Our target was a bacterial Rieske domain-containing protein.

Target sequence: MGIKSSKRNFFQRILGLPVTSEPKDSNCWSYSGGKLVLDLNKAPELKKPGGAIRLEGKDLPERILVFFGEDKKYHVFRNRCSHVGHRRLDPVPGTNTVQCCSVSKSTYDFSGNKIYGPAPHPVIKYDVTVDGDKLSAKIS

Starting minibinder: GIIEELKRILEILSELFEEERRKFRRIGSSEEDEREIEGHLGERRFQREQLEEARASGDPEEIAEAVQMGIELILEKILDLIALIELRRRREQ

Folding the sequences together gives this model.
């Protein structure tokens, strides 16, 4: 019945808006040659479990969600729910899930498989490489 | 009760989306258009199931949560329907 959810106000829920923000330091990441590269020293949002940033622009072919999970691992997802409307996703604090910003709250595990809600398919997850303070993922 | 009224409103919304599907087909809908409209129609089934499960539980808190989700979904779908109507009208021009 109930699924743990991110805390969003009424208007955010109705409009399908995420709680995850773009990074405060836009210089923390770059994209070229199909590869995303992130300097973790410039992304303090990712230091604590549940912390997340969304990446858009800079010739990215897709919206990207980057977060540090409760499993103490970094995750990079295509920031696009498979349910109609293709809303952005948020990690849900205190859980090992990411959740669509739609009212129906399609919810996925950290492998991208649906565990709740009306979404028809898994979401796309990218493999992450972390080398020191450098995070990278091949997007395309 | 409230659950039956919410189910009735969800059914009305489904009929309105079906009407838009027919209008899209008259102007030459794409496969993506059909999937999007079908997704809106399928979400009614999920929410109907959630309302029924909450009623069957007999738990007032589960019922209240399902009712709130249903109301919020109706509002979201009204906005989605408006956007779909606007898209179809732009394509007609």
């Amino acid at each position: 019945m109930g699924i743990k959810s991110s805390k969003r106000n009424f208007f955010q829920r109705i409009l399908g808006l995420p709680v995850t923000s773009e990074p405060k330091d836009s210089n923390c990441w770059s994209y070229s040659g199909g590869k995303l590269v992130l300097d973790l020293n410039k992304a303090p949002e990712l230091k604590k479990p549940g912390g997340a940033i969304r990446l858009e622009g800079k010739d990215l072919p897709e919206r990207i969600l980057v977060f540090f999970g409760e499993d103490k691992k970094y995750h990079v997802f295509r920031n696009r729910c498979s349910h109609v409307g293709h809303r952005r996703l948020d990690p849900v604090p205190g859980t090992n899930t990411v959740q669509c910003c739609s009212v129906s709250k399609s919810t996925y595990d950290f492998s991208g498989n649906k565990i709740y809600g009306p979404a028809p398919h898994p979401v796309i997850k990218y493999d992450v490489t972390v080398d020191g303070d450098k995070l990278s993922a091949k997007i395309s | 009760g409230i659950i039956e009224e919410l189910k009735r409103i969800l059914e009305i919304l489904s009929e309105l989306f079906e009407e838009e599907r027919r209008k899209f087909r008259r102007i030459g809908s794409s496969e993506e258009d059909e999937r999007e409209i079908e997704g809106h129609l399928g979400e009614r089934r999920f929410q109907r199931e959630q309302l029924e499960e909450a009623r069957a539980s007999g738990d007032p808190e589960e019922i209240a949560e399902a009712v709130q989700m249903g109301i919020e979904l109706i509002l979201e779908k009204i906005l989605d329907l408006i956007a779909l109507i606007e898209l179809r009208r732009r394509r007609e021009q």

All structures and effects here were predicted rather than measured, and real binding may differ.

## Mutant 1

This mutant changed binder E to P at position 43, E to A at 62 and L to E at 75. E43 had touched target H83 and hydrogen-bonded to S104, while L75 lay against target F10 and I14. The substitutions sharply reduced predicted affinity. No reliable pose emerged; proline may have disrupted the second helix, and glutamate probably suited the greasy patch poorly.

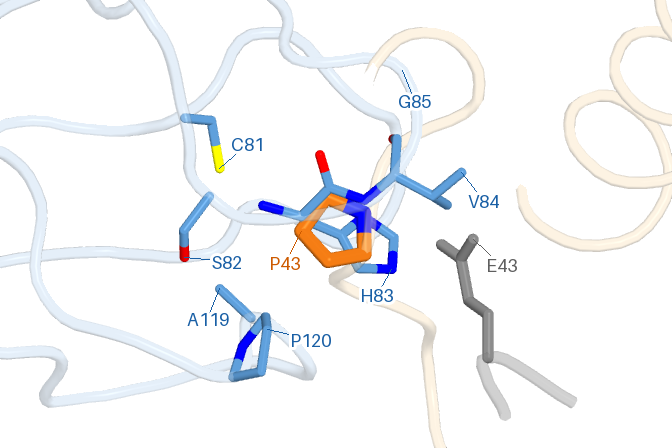
E to P at position 43, overlaid on the parent's pose near target H83 and V84, with the old side chain gray, the new orange and target residues blue. In every panel, a dashed line is a polar contact in that particular model; the discussion ignores those that don't recur across predictions.

## Mutant 2

Next came F to N at position 46, Q to L at 68, L to M at 73 and D to W at 80. F46 had covered target Y116, G117 and P118, L73 met target V103, and D80 paired with target R87. The prediction: probably a much worse binder. Its placement was uncertain, perhaps because an aromatic face and a salt bridge went together.

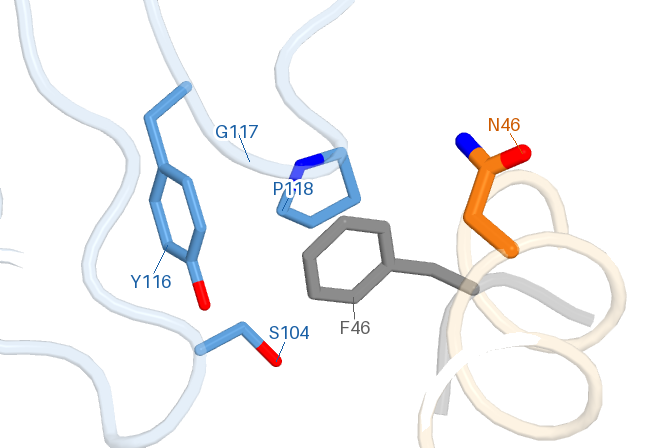
F to N at position 46, overlaid on the parent's pose beside target Y116, G117 and P118.

## Mutant 3

Here we had E to V at positions 36 and 76, F to Q at 46 and E to W at 72. Binder E72 and E76 had formed salt bridges with target R13 and R87, respectively. As a variant of the parent, this was a far weaker predicted binder. It found no convincing pose, plausibly for want of those acids.

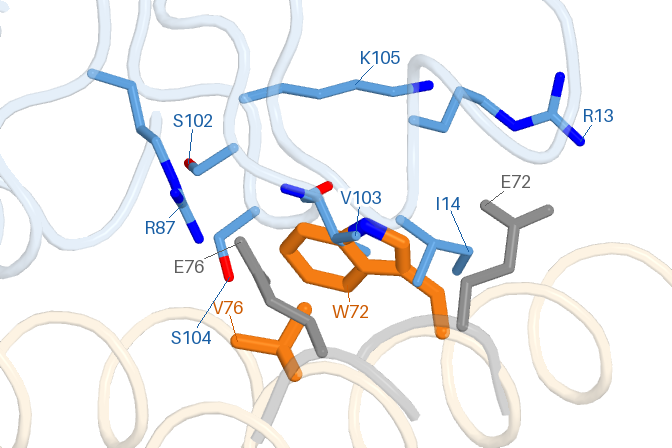
E to W at position 72 and E to V at 76, overlaid on the parent's pose near target R13 and R87.

## Mutant 4

This one combined E to Q at position 43, E to P at 72, L to M at 73 and L to I at 79. E43 had bonded to target S104, and E72 to target R13. Computed affinity fell steeply. With no dependable pose, I suspected proline in the third helix, though it was not tested alone.

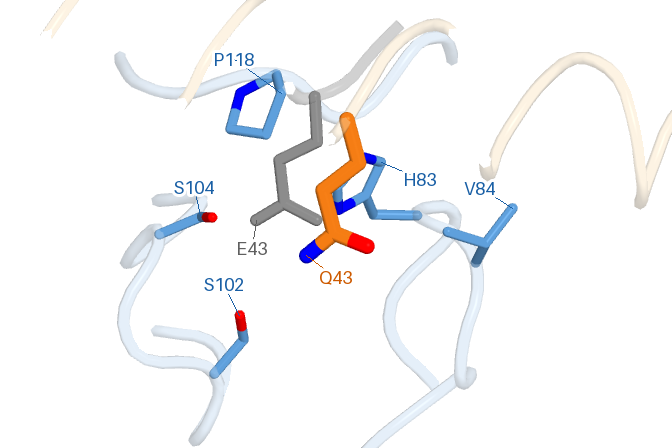
E to Q at position 43, near target H83 and S104.

## Mutant 5

The changes were Q to G at position 50 and E to M at 62. Q50 had hydrogen-bonded to target Y116, and E62 grazed target M1. The model's verdict: probably a worse binder. Neither replacement held a contact, and binder L73 lost its packing on target V103. Glycine may also have loosened the helix.

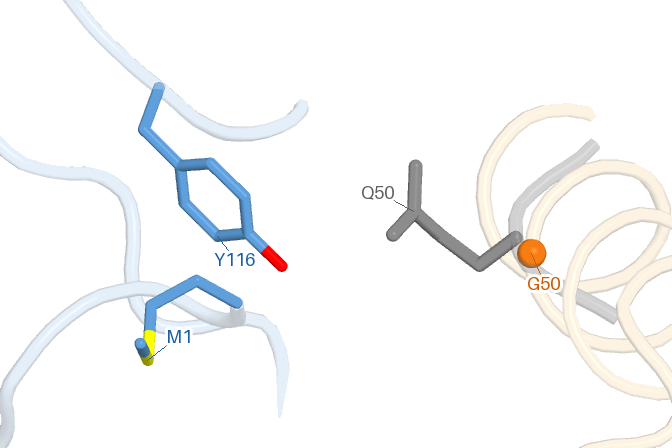
Q to G at position 50, with target M1 and Y116.

## Mutant 6

Then came S to T at position 30, F to W at 46 and E to A at 61. Only F46 had engaged the target, along Y116 to P118. Against the parent, this was a stronger predicted binder, and it became the new parent. W46 kept that footprint and reached target S104. The other replacements made no steady contact, so the broader ring was the likeliest explanation.

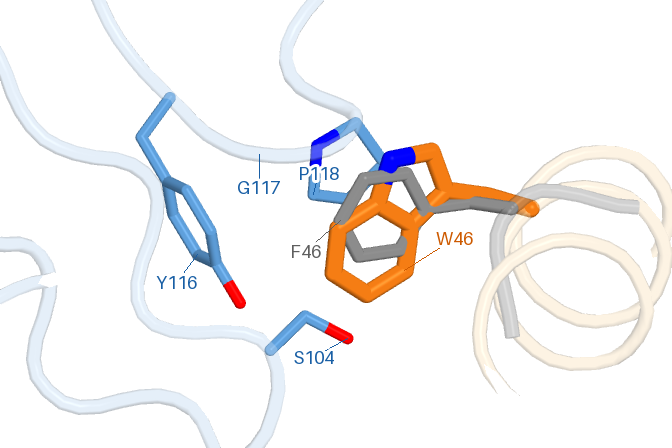
F to W at position 46, beside target S104, Y116, G117 and P118.

## Mutant 7

This mutant carried G to S at position 1, H to Y at 40, R to I at 44 and Q to E at 50. H40 had rested on target V84, and Q50 now only brushed target Y116. The substitutions greatly enhanced predicted affinity, and all were carried forward. Y40 added a hydrogen bond to target H86, while the others made little or no contact. A more negative binder may also have suited this arginine-bearing site, but no single change could claim the gain.

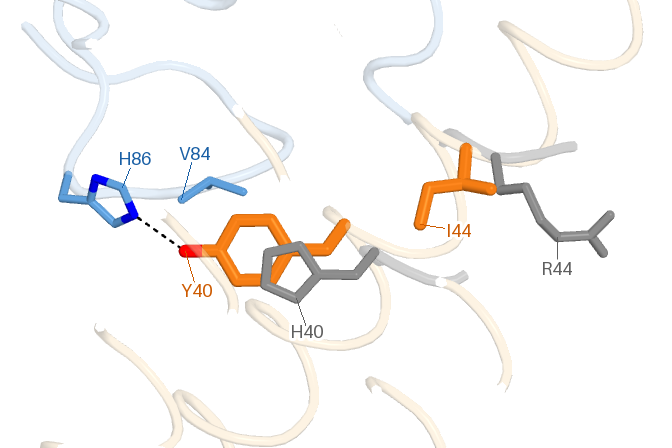
H to Y at position 40 and R to I at 44, with target V84 and H86.

## Mutant 8

Next were Y to R at position 40, E to Q at 43 and L to K at 79. Y40 and E43 had hydrogen-bonded to target H86 and H83, respectively; L79 skimmed target I14 and L15. The forecast: probably a far worse binder. Those bonds disappeared, and binder K79 sat near target R87, suggesting that added positive charge was unwelcome.

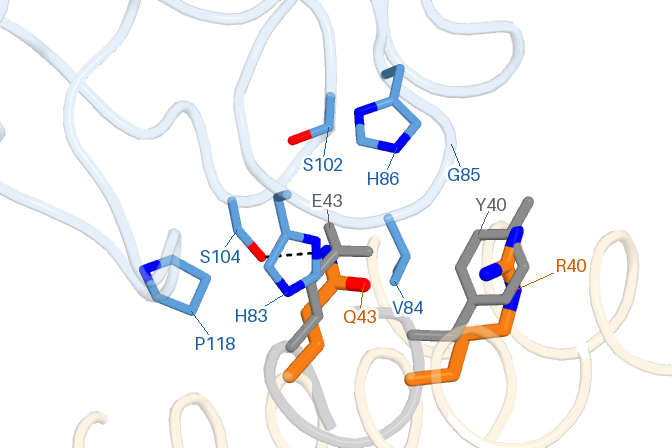
E to Q at position 43 and Y to R at 40, near target H83, V84 and H86.

## Mutant 9

Here the changes were W to F at position 46, M to E at 69, E to Q at 76 and L to R at 87. W46 had covered target Y116 to P118, M69 touched target K105, and E76 paired with target R87. This variant was expected to bind more weakly than the parent. Q76 made hydrogen bonds but lost the salt bridge, and a new bridge from binder E69 to target K105 apparently could not offset the combined losses.

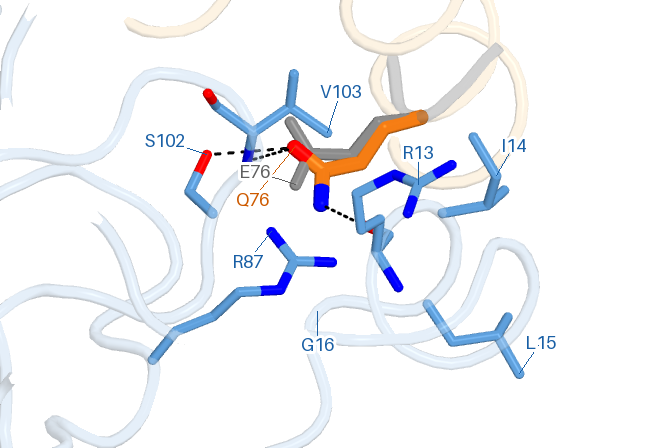
E to Q at position 76, among target R13, R87, S102 and V103.

## Mutant 10

W to F at position 46 returned, with L to E at 87. W46 had lain over target Y116 to P118; binder L87 had no lasting contact. The pair reduced modelled affinity. F46 touched the same residues, but binder Y40 lost its bond to target H86, and binder M69 left target K105. This again hinted that the larger ring fitted better, without isolating it.

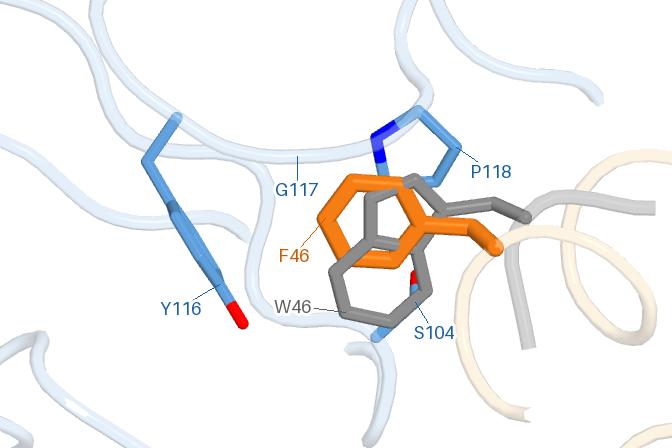
W to F at position 46, beside target Y116, G117 and P118.

## Mutant 11

We then had E to D at position 32, E to Q at 36, E to L at 43 and L to A at 73. E43 had hydrogen-bonded to target H83 and S104, and L73 leaned on that serine. The computed result: probably a worse binder. L43 packed against target H83, V84 and P118, but greasy contact seemed a poor substitute for hydrogen bonds, and A73 scarcely reached the target.

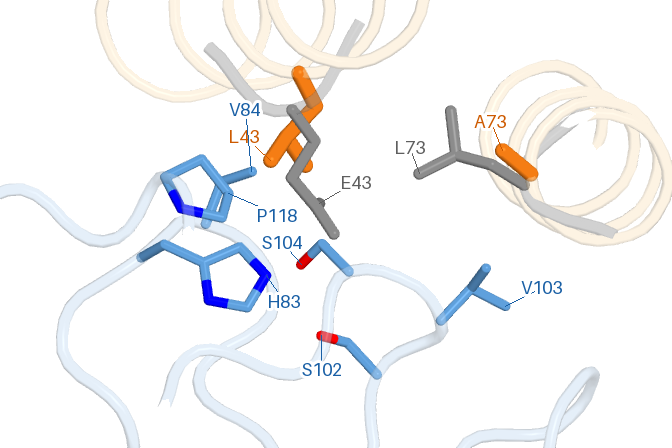
E to L at position 43 and L to A at 73, near target H83, V103 and S104.

## Mutant 12

This one joined Y to I at position 40, A to L at 66, E to I at 76 and L to A at 79. Y40 had bonded to target H86, and E76 to target R87 and the V103 backbone. Relative to the parent, predicted binding was much weaker. I76 touched target I14 and V103, but neither new isoleucine could supply the polar bonds, a likely cost.

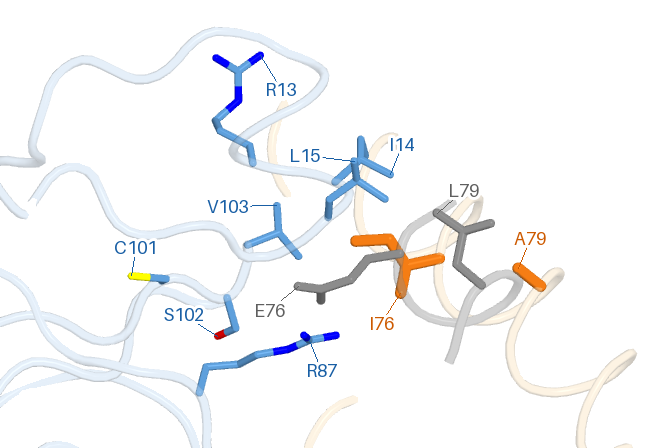
E to I at position 76 and L to A at 79, with target I14, L15, R87 and V103.

## Mutant 13

The changes were Y to H at position 40 and Q to V at 47. Y40 had contacted target V84 and H86; Q47 had no stable partner. The substitutions enhanced predicted affinity, making this the parent. H40 kept only target V84, and V47 grazed target S104. Elsewhere, binder E36 gained a hydrogen bond to the target's G85 backbone, and binder E43 to target S102. Better seating of these acids may have outweighed the lost tyrosine bond.

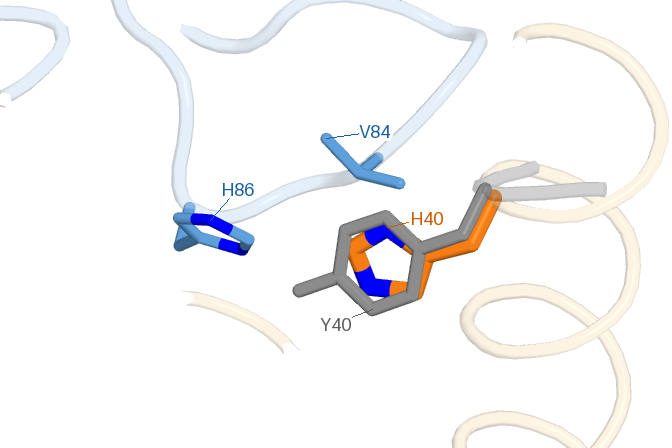
Y to H at position 40, beside target V84 and H86.

## Mutant 14

Next came E to D at position 43, M to F at 69 and E to W at 76. E43 had bonded to target H83, S102 and S104, and E76 to target R87, S102 and V103. The prediction: probably a much poorer binder. No trustworthy pose resulted; aspartate may have been too short, and tryptophan could not replace a charge.

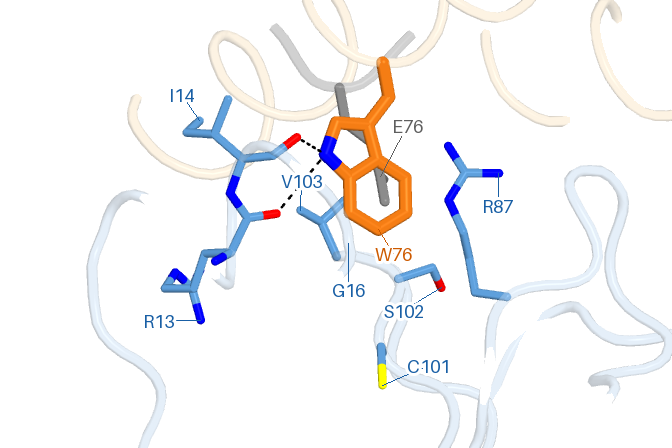
E to W at position 76, near target R87, S102 and V103.

## Mutant 15

Here we had E to W at position 36, Q to G at 68 and E to Y at 76. E36 and E76 had formed salt bridges with target R80 and R87, respectively. As a variant of the parent, it bound far more weakly in the model. W36 rested on target V84 and Y76 hydrogen-bonded to target R87, but neutral rings apparently could not stand in for acids.

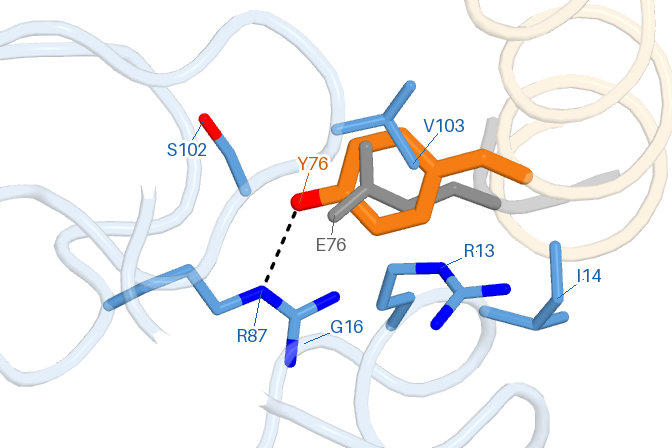
E to Y at position 76, with target R87, S102 and V103.

## Mutant 16

This mutant changed E to I at both positions 43 and 76, whose polar partners had included target H83, R87, S102 and S104. The substitutions greatly reduced expected affinity. I43 still packed against target H83 and P118, and I76 against target I14 and V103, suggesting that filling these sites without polar bonds was insufficient.

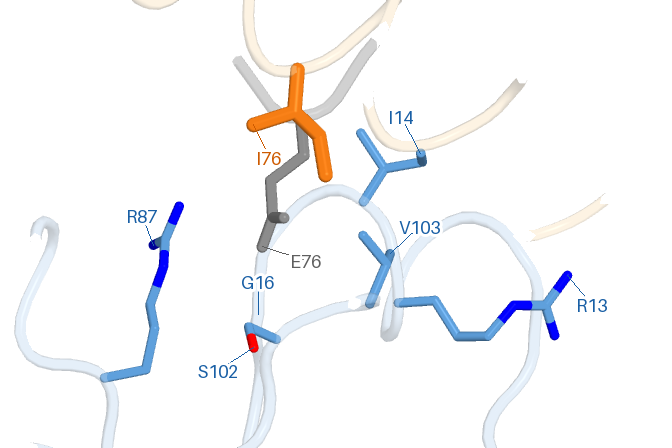
E to I at position 76, near target I14, R87 and V103.

## Mutant 17

The changes were H to M at position 40, E to L at 43 and D to A at 80. H40 had touched target V84, E43 bonded to target H83, S102 and S104, and D80 to target H86 and R87. The forecast: probably a far worse binder. It could not be placed reliably, perhaps because both contacting helices lost an acidic anchor.

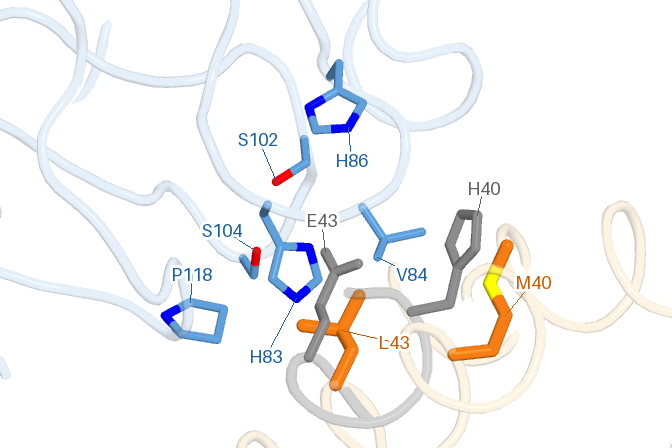
E to L at position 43 and H to M at 40, near target H83, V84 and S104.

## What the predictions favored

The best design was mutant 13, predicted to bind far better than the start.

Final sequence: SIIEELKRILEILSELFEEERRKFRRIGSTEEDEREIEGHLGEIRWVREELEEARASGDPAEIAEAVQMGIELILEKILDLIALIELRRRREQ

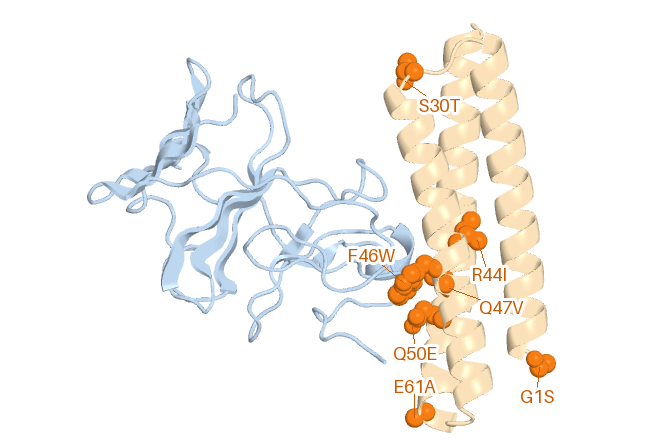
The final complex, with the target pale blue, the binder pale orange and side chains that differ from the start as orange spheres.

The predictions favored acids facing the target's arginines and hydrogen-bond donors. On the binder's second helix, E32 and E36 paired with target R80, while E43 bonded to target H83, S102 and S104. On the third, E72 paired with target R13, and E76 and D80 with target R87. Every mutant replacing binder E43 or E76 fared worse, although none changed either alone.

Around these acids, the favored packing came from a broad aromatic, W46, over target Y116 to P118, with binder H40 on target V84, binder L73 on target V103 and binder L75 on target F10 and I14.

The predictions argued against trading the acids for greasy or neutral side chains, placing positive charge near target R87, and putting proline or glycine in the contacting helices.